The target was the Type I restriction enzyme R protein N-terminal domain-containing protein from Gammaproteobacteria.

Target sequence: MAFSDYRKYTASELKKIFRVTIKNNEDLFSSFIPSGNDYAELQTSVIKMSSRLRLSKFDNEATRGNLLVARILWTASEVYNLGVFFEPLVNFQEQPPIILPHQLNGAYDGALSLDEIDLVSPIISIVEVKRSNLAEGLGQCLAEMYATLHIFQQEKVYGIITDGEVWEFLLLQDAVLSVDARNYYIKSVADIVDRIGYIAMLFTT

Starting nanobody (VHH) binder, numbered sequentially along the chain: QVQLVESGGALVQPGGSLRLSCAASGFSLSTKLARWYRQAPGKEREWVAGMIGKGGFTSYEDSVKGRFTISRDDARNTVYLQMNSLKPEDTAVYYCNVRYGGDYWGQGTQVTVSS

Predicted structure:
Amino acid sequence: MAFSDYRKYTASELKKIFRVTIKNNEDLFSSFIPSGNDYAELQTSVIKMSSRLRLSKFDNEATRGNLLVARILWTASEVYNLGVFFEPLVNFQEQPPIILPHQLNGAYDGALSLDEIDLVSPIISIVEVKRSNLAEGLGQCLAEMYATLHIFQQEKVYGIITDGEVWEFLLLQDAVLSVDARNYYIKSVADIVDRIGYIAMLFTT
Amino acid sequence: QVQLVESGGALVQPGGSLRLSCAASGFSLSTKLARWYRQAPGKEREWVAGMIGKGGFTSYEDSVKGRFTISRDDARNTVYLQMNSLKPEDTAVYYCNVRYGGDYWGQGTQVTVSS
Repeated sequence: MAFSDYRKYTASELKKIFRVTIKNNEDLFSSFIPSGNDYAELQTSVIKMSSRLRLSKFDNEATRGNLLVARILWTASEVYNLGVFFEPLVNFQEQPPIILPHQLNGAYDGALSLDEIDLVSPIISIVEVKRSNLAEGLGQCLAEMYATLHIFQQEKVYGIITDGEVWEFLLLQDAVLSVDARNYYIKSVADIVDRIGYIAMLFTT
Repeated sequence: QVQLVESGGALVQPGGSLRLSCAASGFSLSTKLARWYRQAPGKEREWVAGMIGKGGFTSYEDSVKGRFTISRDDARNTVYLQMNSLKPEDTAVYYCNVRYGGDYWGQGTQVTVSS
């Protein structure tokens, strides 16, 4: 009875459940220009940790979340003055405008807000951490994005699906779930951190 | 305690330039979301420009893009709006806004573009 119950649905089923169009192969970052910030310390840290995880029996979702994802999100929060929230409990108590097969409740893996301190609007992105097939995160991520739009009364929200090494960006707006055509990799953390900064700027009007 | 003070508003001729300043006290502007808004008589306050982060992502309302530039001087704890090629429709009170645990506003500075 939670966000995780949406994992089992195909993209075709999710379109019907949430009454959305799903567009892949979009260019969510067509106007993006790199910041020029120096991320050398972060770059070294995440590459070193990633290489250690390759040999570890403890290379799981929680480990990647705590050692790779959290480091990247924290750097983005410092550079762009964002609130970063790990495992916030979210419960949509009102009825959503459509009938859904499962309740919209549970913990997000992560959330980013323009408010440094509290999980309040605008929520710029939610973050879903997966260990293996990132495509299997689509249902849960969409459910969390949908809940965010209604709980925080927003017109749009971004989503991030990541295993810590590969980062995929999504946008939910106007009943369209847009999946960015490109994946971003920790071999260039600047590509990830600066896209978070770019997203933050889009909520500043 | 937390205060924003705008300055630099003036009467200028069309095609002229002005630089507005927003000096912050009681907190550091560095990395914070800083924005400029304006309000013409009888109209709603409208967003003009914004910037966020250390590297300075900036964004502009379409009608000012290419003419206005937002910037920040961390040493002076001040946000600027450089306004070039001014038009009569740019006449308004200009307000600085900074997000720091909430939205803080300055008192505004009047810009008048008239021949």

All structures and binding effects described here were computed, and none was measured.

## Trial 1: R99I

After R99I, the binder showed a large loss in predicted affinity relative to the starting design, which remained the parent. Arg99, in the binder's CDR3, had rested against target Leu114. The isoleucine variant could not be placed reliably on the target, so a need for arginine's reach or charge was only an inference.

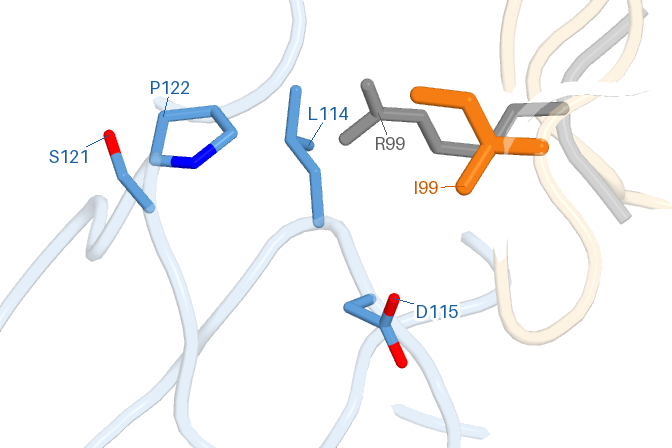
R99I, with the old side chain in gray, the new one in orange, and target Leu114, Asp115, Ser121 and Pro122 in blue. Here and below, any dashes link polar atoms that lie close in one sampled model; the text counts only contacts that most of the models share.

## Trial 2: L33H

L33H was predicted to be roughly binding-neutral and was not kept. In CDR1, Leu33 had leaned on target Thr204, whereas histidine lay against target Asn81 and Leu114 and hydrogen-bonded to the backbone of Tyr80 and Asn81. Binder Ile52 also exchanged target Tyr80 for Ala200 and Thr204, while binder Arg35 and Gly55 lost contacts. Gains and losses apparently cancelled.

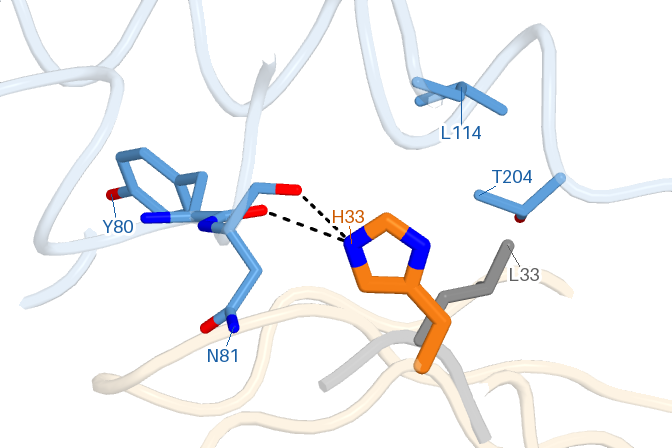
L33H with target Tyr80, Asn81, Leu114 and Thr204.

## Trial 3: S59N

In the S59N variant, modelled binding was stronger than in the parent, and the substitution was carried forward. Serine and asparagine at this CDR2 position both sat against target Met201. Elsewhere, binder Gly55 lost its hydrogen bond to target Asn37, and binder Arg99 its packing with target Leu114, so the contacts did not explain the gain.

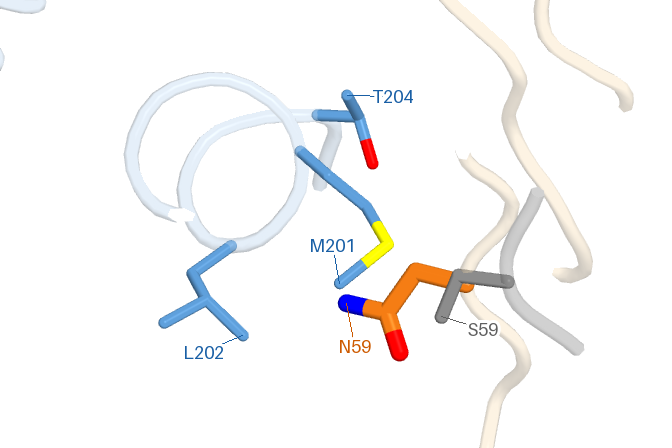
S59N with target Met201, Leu202 and Thr204.

## Trial 4: T58L

The T58L variant looked like a worse binder than the parent in the prediction and was dropped. Both side chains at this CDR2 position only grazed target Met201. The cost may have arisen within the nanobody, since β-branched threonine suits an extended strand better than leucine does.

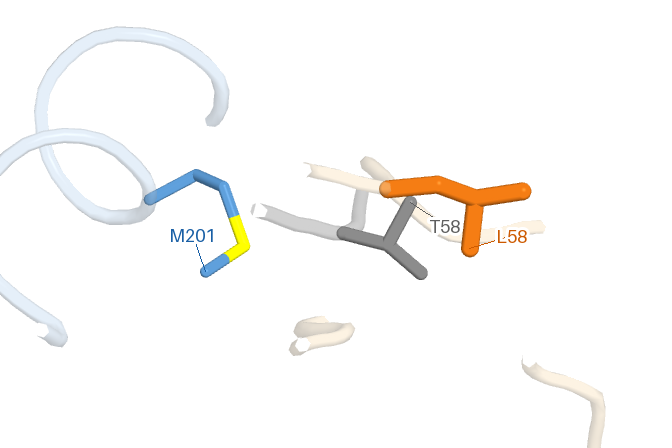
T58L with target Met201.

## Trial 5: G55S

After G55S, computed affinity fell below that of the parent, which was retained. Gly55 in CDR2 had only brushed target Ser35 and Asn37, and serine added a hydrogen bond to Asn37. The contacts gave no reason for the loss, but showed that an extra hydrogen bond need not improve a design.

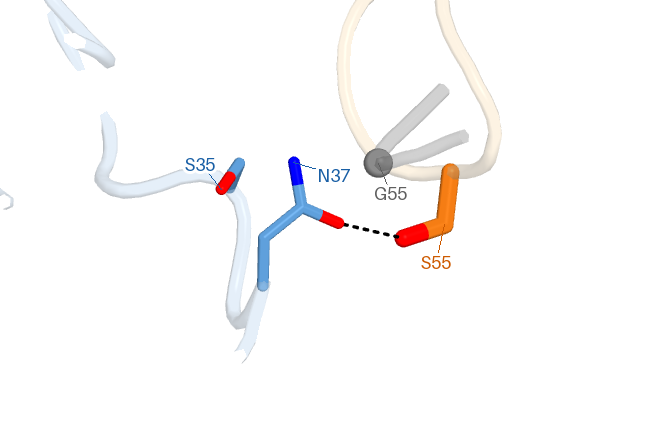
G55S with target Ser35 and Asn37.

## Trial 6: G101M

G101M was about neutral for predicted binding and was not adopted. Neither glycine nor methionine at this CDR3 position made lasting contact with the target, although binder Ile52 gained packing against target Thr204. A hydrophobic side chain generally helps by being buried, and this one seemed to find no partner.

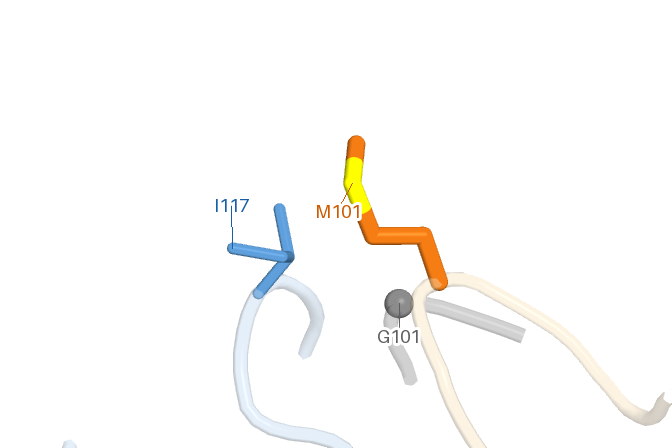
G101M with target Ile117.

## Trial 7: G55Q

In the G55Q variant, binding was predicted to be about as strong as in the parent, so glycine stayed. In place of glycine's faint contact with target Ser35 and Asn37, binder Gln55 hydrogen-bonded to Asn37 through its own backbone. Since this larger residue was tolerated, simple crowding was an unlikely explanation for the serine result.

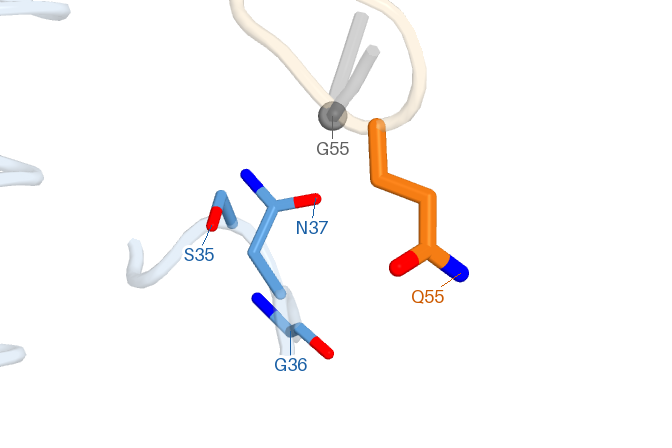
G55Q with target Ser35, Gly36 and Asn37.

## Trial 8: F57Y

The F57Y variant was modelled as a better binder and became the parent, now carrying S59N and F57Y. Phe57 in CDR2 had nestled among target Phe32, Ser35, Tyr80, Asp194, Gly197, Tyr198 and Met201. Tyrosine kept most of that packing and added hydrogen bonds to the target backbone at Ile33, Ser35 and Asp194. Binder Ile52 also gained contact with target Thr204, and the backbone of binder Lys54 bonded to target Asn37.

The site probably suited tyrosine because it offered both nonpolar surface for the ring and backbone polar groups within reach of the hydroxyl.

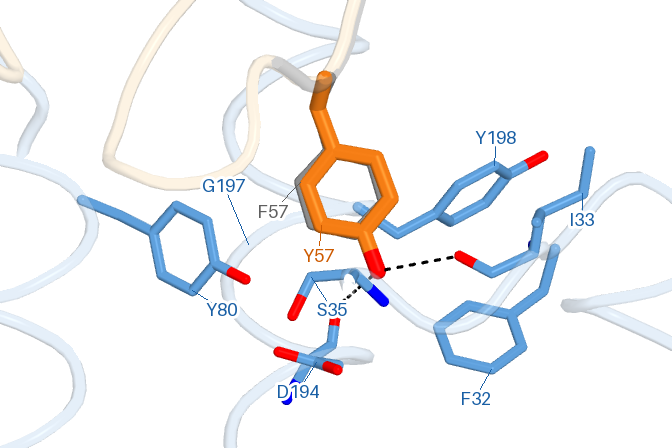
F57Y with target Phe32, Ile33, Ser35, Tyr80, Asp194, Gly197 and Tyr198.

## Trial 9: N59I

After N59I, expected affinity dropped far below the parent's, and asparagine was kept. Binder Asn59 had lain against target Met201, but isoleucine yielded no trustworthy model of the complex. Its branching or lack of polarity may have been responsible; a neighbouring methionine did not guarantee that a hydrophobic residue would fit.

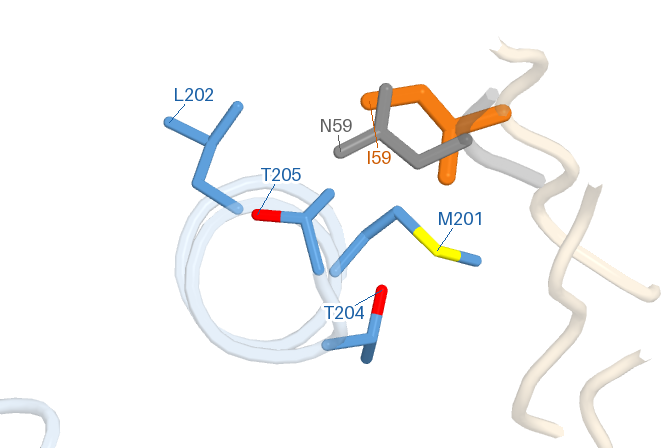
N59I with target Met201, Leu202, Thr204 and Thr205.

## Trial 10: G53D

G53D was a large loss for predicted binding and was discarded. Gly53 in CDR2 had made only light contact with target Val79 and Tyr80, and with aspartate the binder's placement became uncertain. There may have been no room for a charged side chain, or the loop may have needed glycine's backbone freedom.

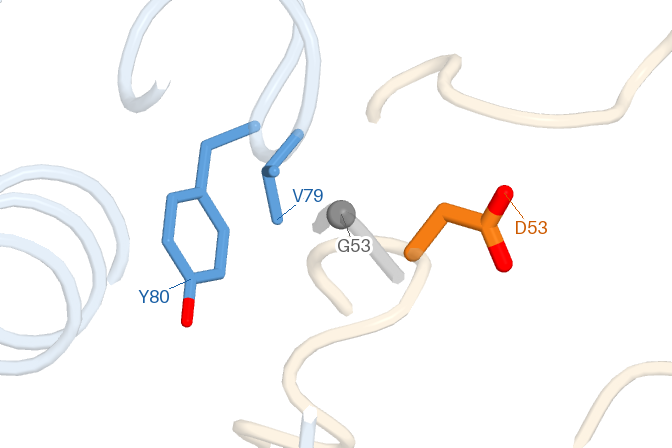
G53D with target Val79 and Tyr80.

## Trial 11: T58L

With T58L made on the parent containing Tyr57, computed binding was weaker than without it, and threonine stayed. Either residue again only skimmed target Met201, and new packing between binder Thr31 and target Asn81 did not make up the loss. The same outcome in both backgrounds suggested a cost belonging to the substitution itself.

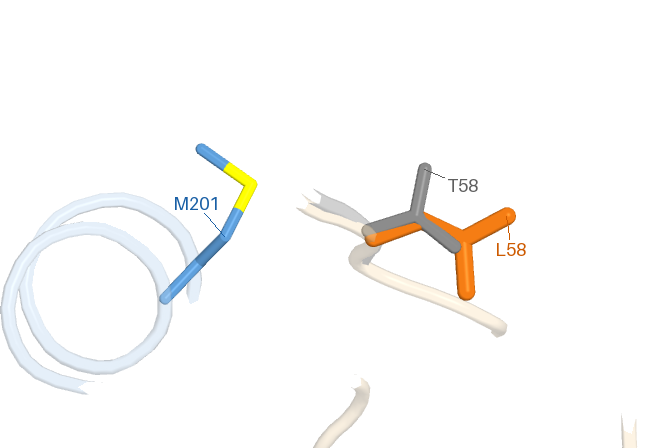
T58L with target Met201.

## Trial 12: N59W

The N59W variant looked like a far worse binder than the parent in the calculation and was rejected. Whereas binder Asn59 had fitted against target Met201, tryptophan gave no dependable bound arrangement. Together with N59I, this suggested that the position needed a compact, polar side chain.

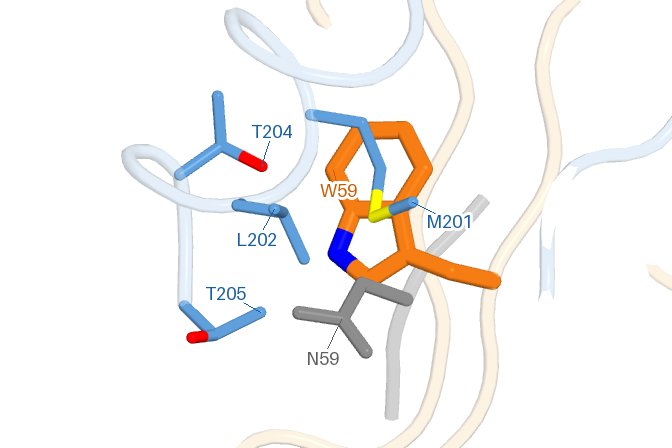
N59W with target Met201, Leu202, Thr204 and Thr205.

## Trial 13: K32G

After K32G, the binder lost predicted affinity, and the parent stood. Lys32 in CDR1 had lightly touched target Asn81 and Glu116, while glycine reached only Asn81. Binder Tyr100 now met target Glu116, but the backbone of binder Lys54 lost its hydrogen bond to target Asn37. Lysine may have supplied a loose attraction to the glutamate, or glycine may have made the loop too flexible.

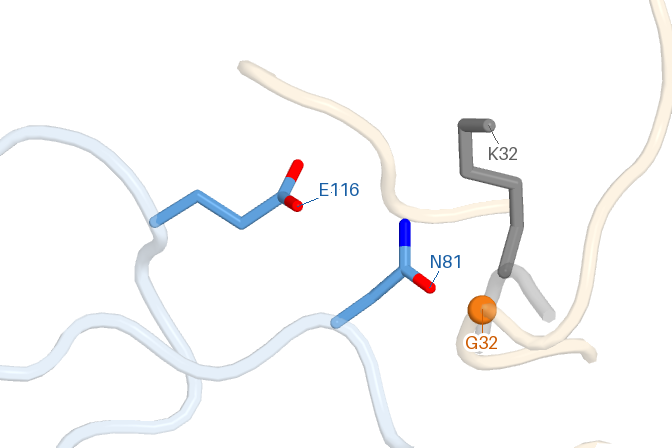
K32G with target Asn81 and Glu116.

## Trial 14: I52P

I52P was a severe loss for modelled binding and was not carried forward. Ile52 in CDR2 had packed against target Tyr80, Ala200, Met201 and Thr204, of which proline retained only Ala200 and Thr204. Binder Lys54 also lost its backbone hydrogen bonds to target Asn37 and Val79. New contacts from binder Thr31 to target Asn81 and from binder Asn59 to target Met201 did not compensate. Proline's ring probably both covered less surface and distorted the loop.

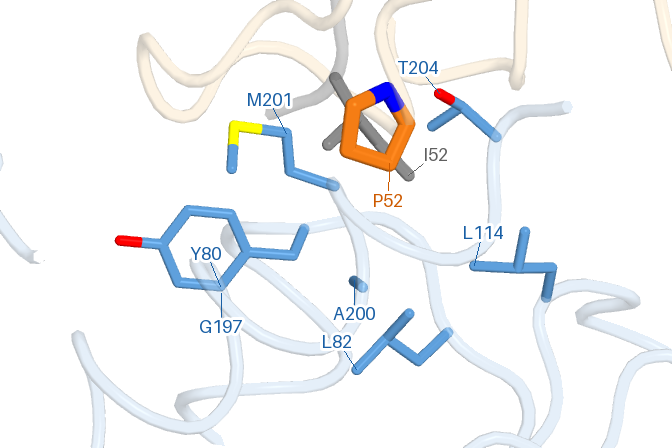
I52P with target Tyr80, Ala200, Met201, Thr204 and neighbouring residues.

## Trial 15: G50S

In the G50S variant, the predicted bond with the target was stronger than in the parent, and the substitution was kept. Gly50 in CDR2 had scarcely reached target Thr204. Serine packed against that threonine and formed hydrogen bonds with it, including to its backbone. A small hydroxyl side chain plausibly filled a gap where polar partners were already available.

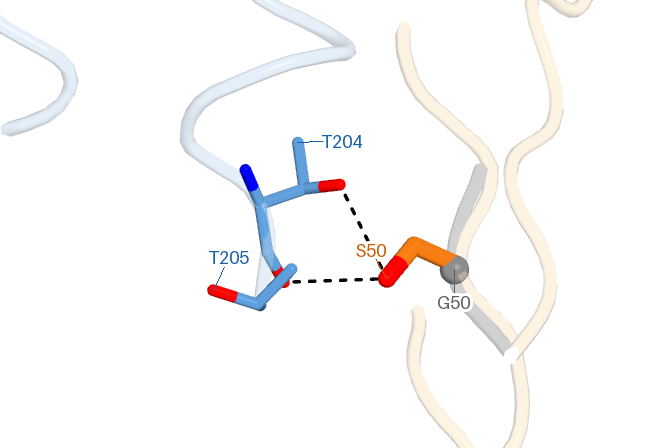
G50S with target Thr204 and Thr205.

## The final design and what the predictions favored

The best design combined G50S, F57Y and S59N, all in CDR2. It was predicted to bind far better than the starting design, and its interface was modelled with confidence.

Final sequence: QVQLVESGGALVQPGGSLRLSCAASGFSLSTKLARWYRQAPGKEREWVASMIGKGGYTNYEDSVKGRFTISRDDARNTVYLQMNSLKPEDTAVYYCNVRYGGDYWGQGTQVTVSS

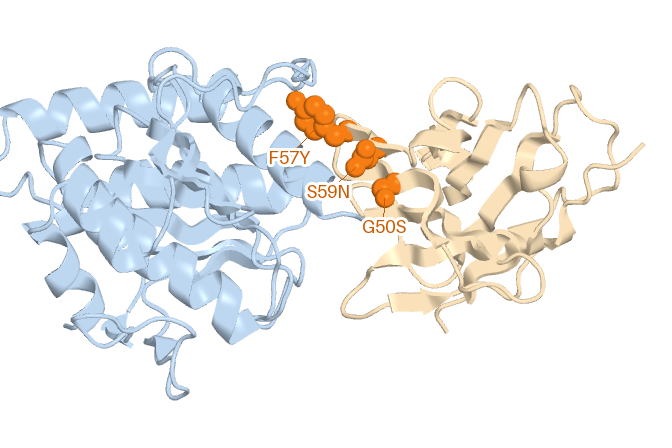
The final complex, with the target in pale blue, the binder in pale orange, and the side chains changed by G50S, F57Y and S59N as orange spheres.

The predictions favored an interface carried by CDR2, lying against the target helix around Met201 and the adjoining Thr204. Binder position 57 did best with an aromatic ring bearing a hydroxyl, which in the final model bonded to the backbone of target Ile33 and Ser35. Position 50 favored a small hydrogen-bonding residue beside target Thr204, and position 59 a compact amide beside target Met201. Hydrophobic Ile52 of the binder covered both those target residues, while binder Lys54 paired backbone to backbone with target Val79.

Around this core, binder Thr31 hydrogen-bonded to target Asn81, binder Leu33 rested on target Thr204, and framework Tyr37 and Trp47 met target Thr205. Binder Arg99 formed a salt bridge with target Asp115, consistent with a preference for a long, positive side chain there.

In the binder, the predictions disfavored isoleucine or tryptophan at 59, proline at 52, aspartate at 53 and isoleucine at 99 most strongly, followed by leucine at 58, serine at 55 and glycine at 32. Even positions with little target contact could therefore be costly to change. Overall, they favored modest polar additions that preserved the existing packing and the backbone contacts of CDR2.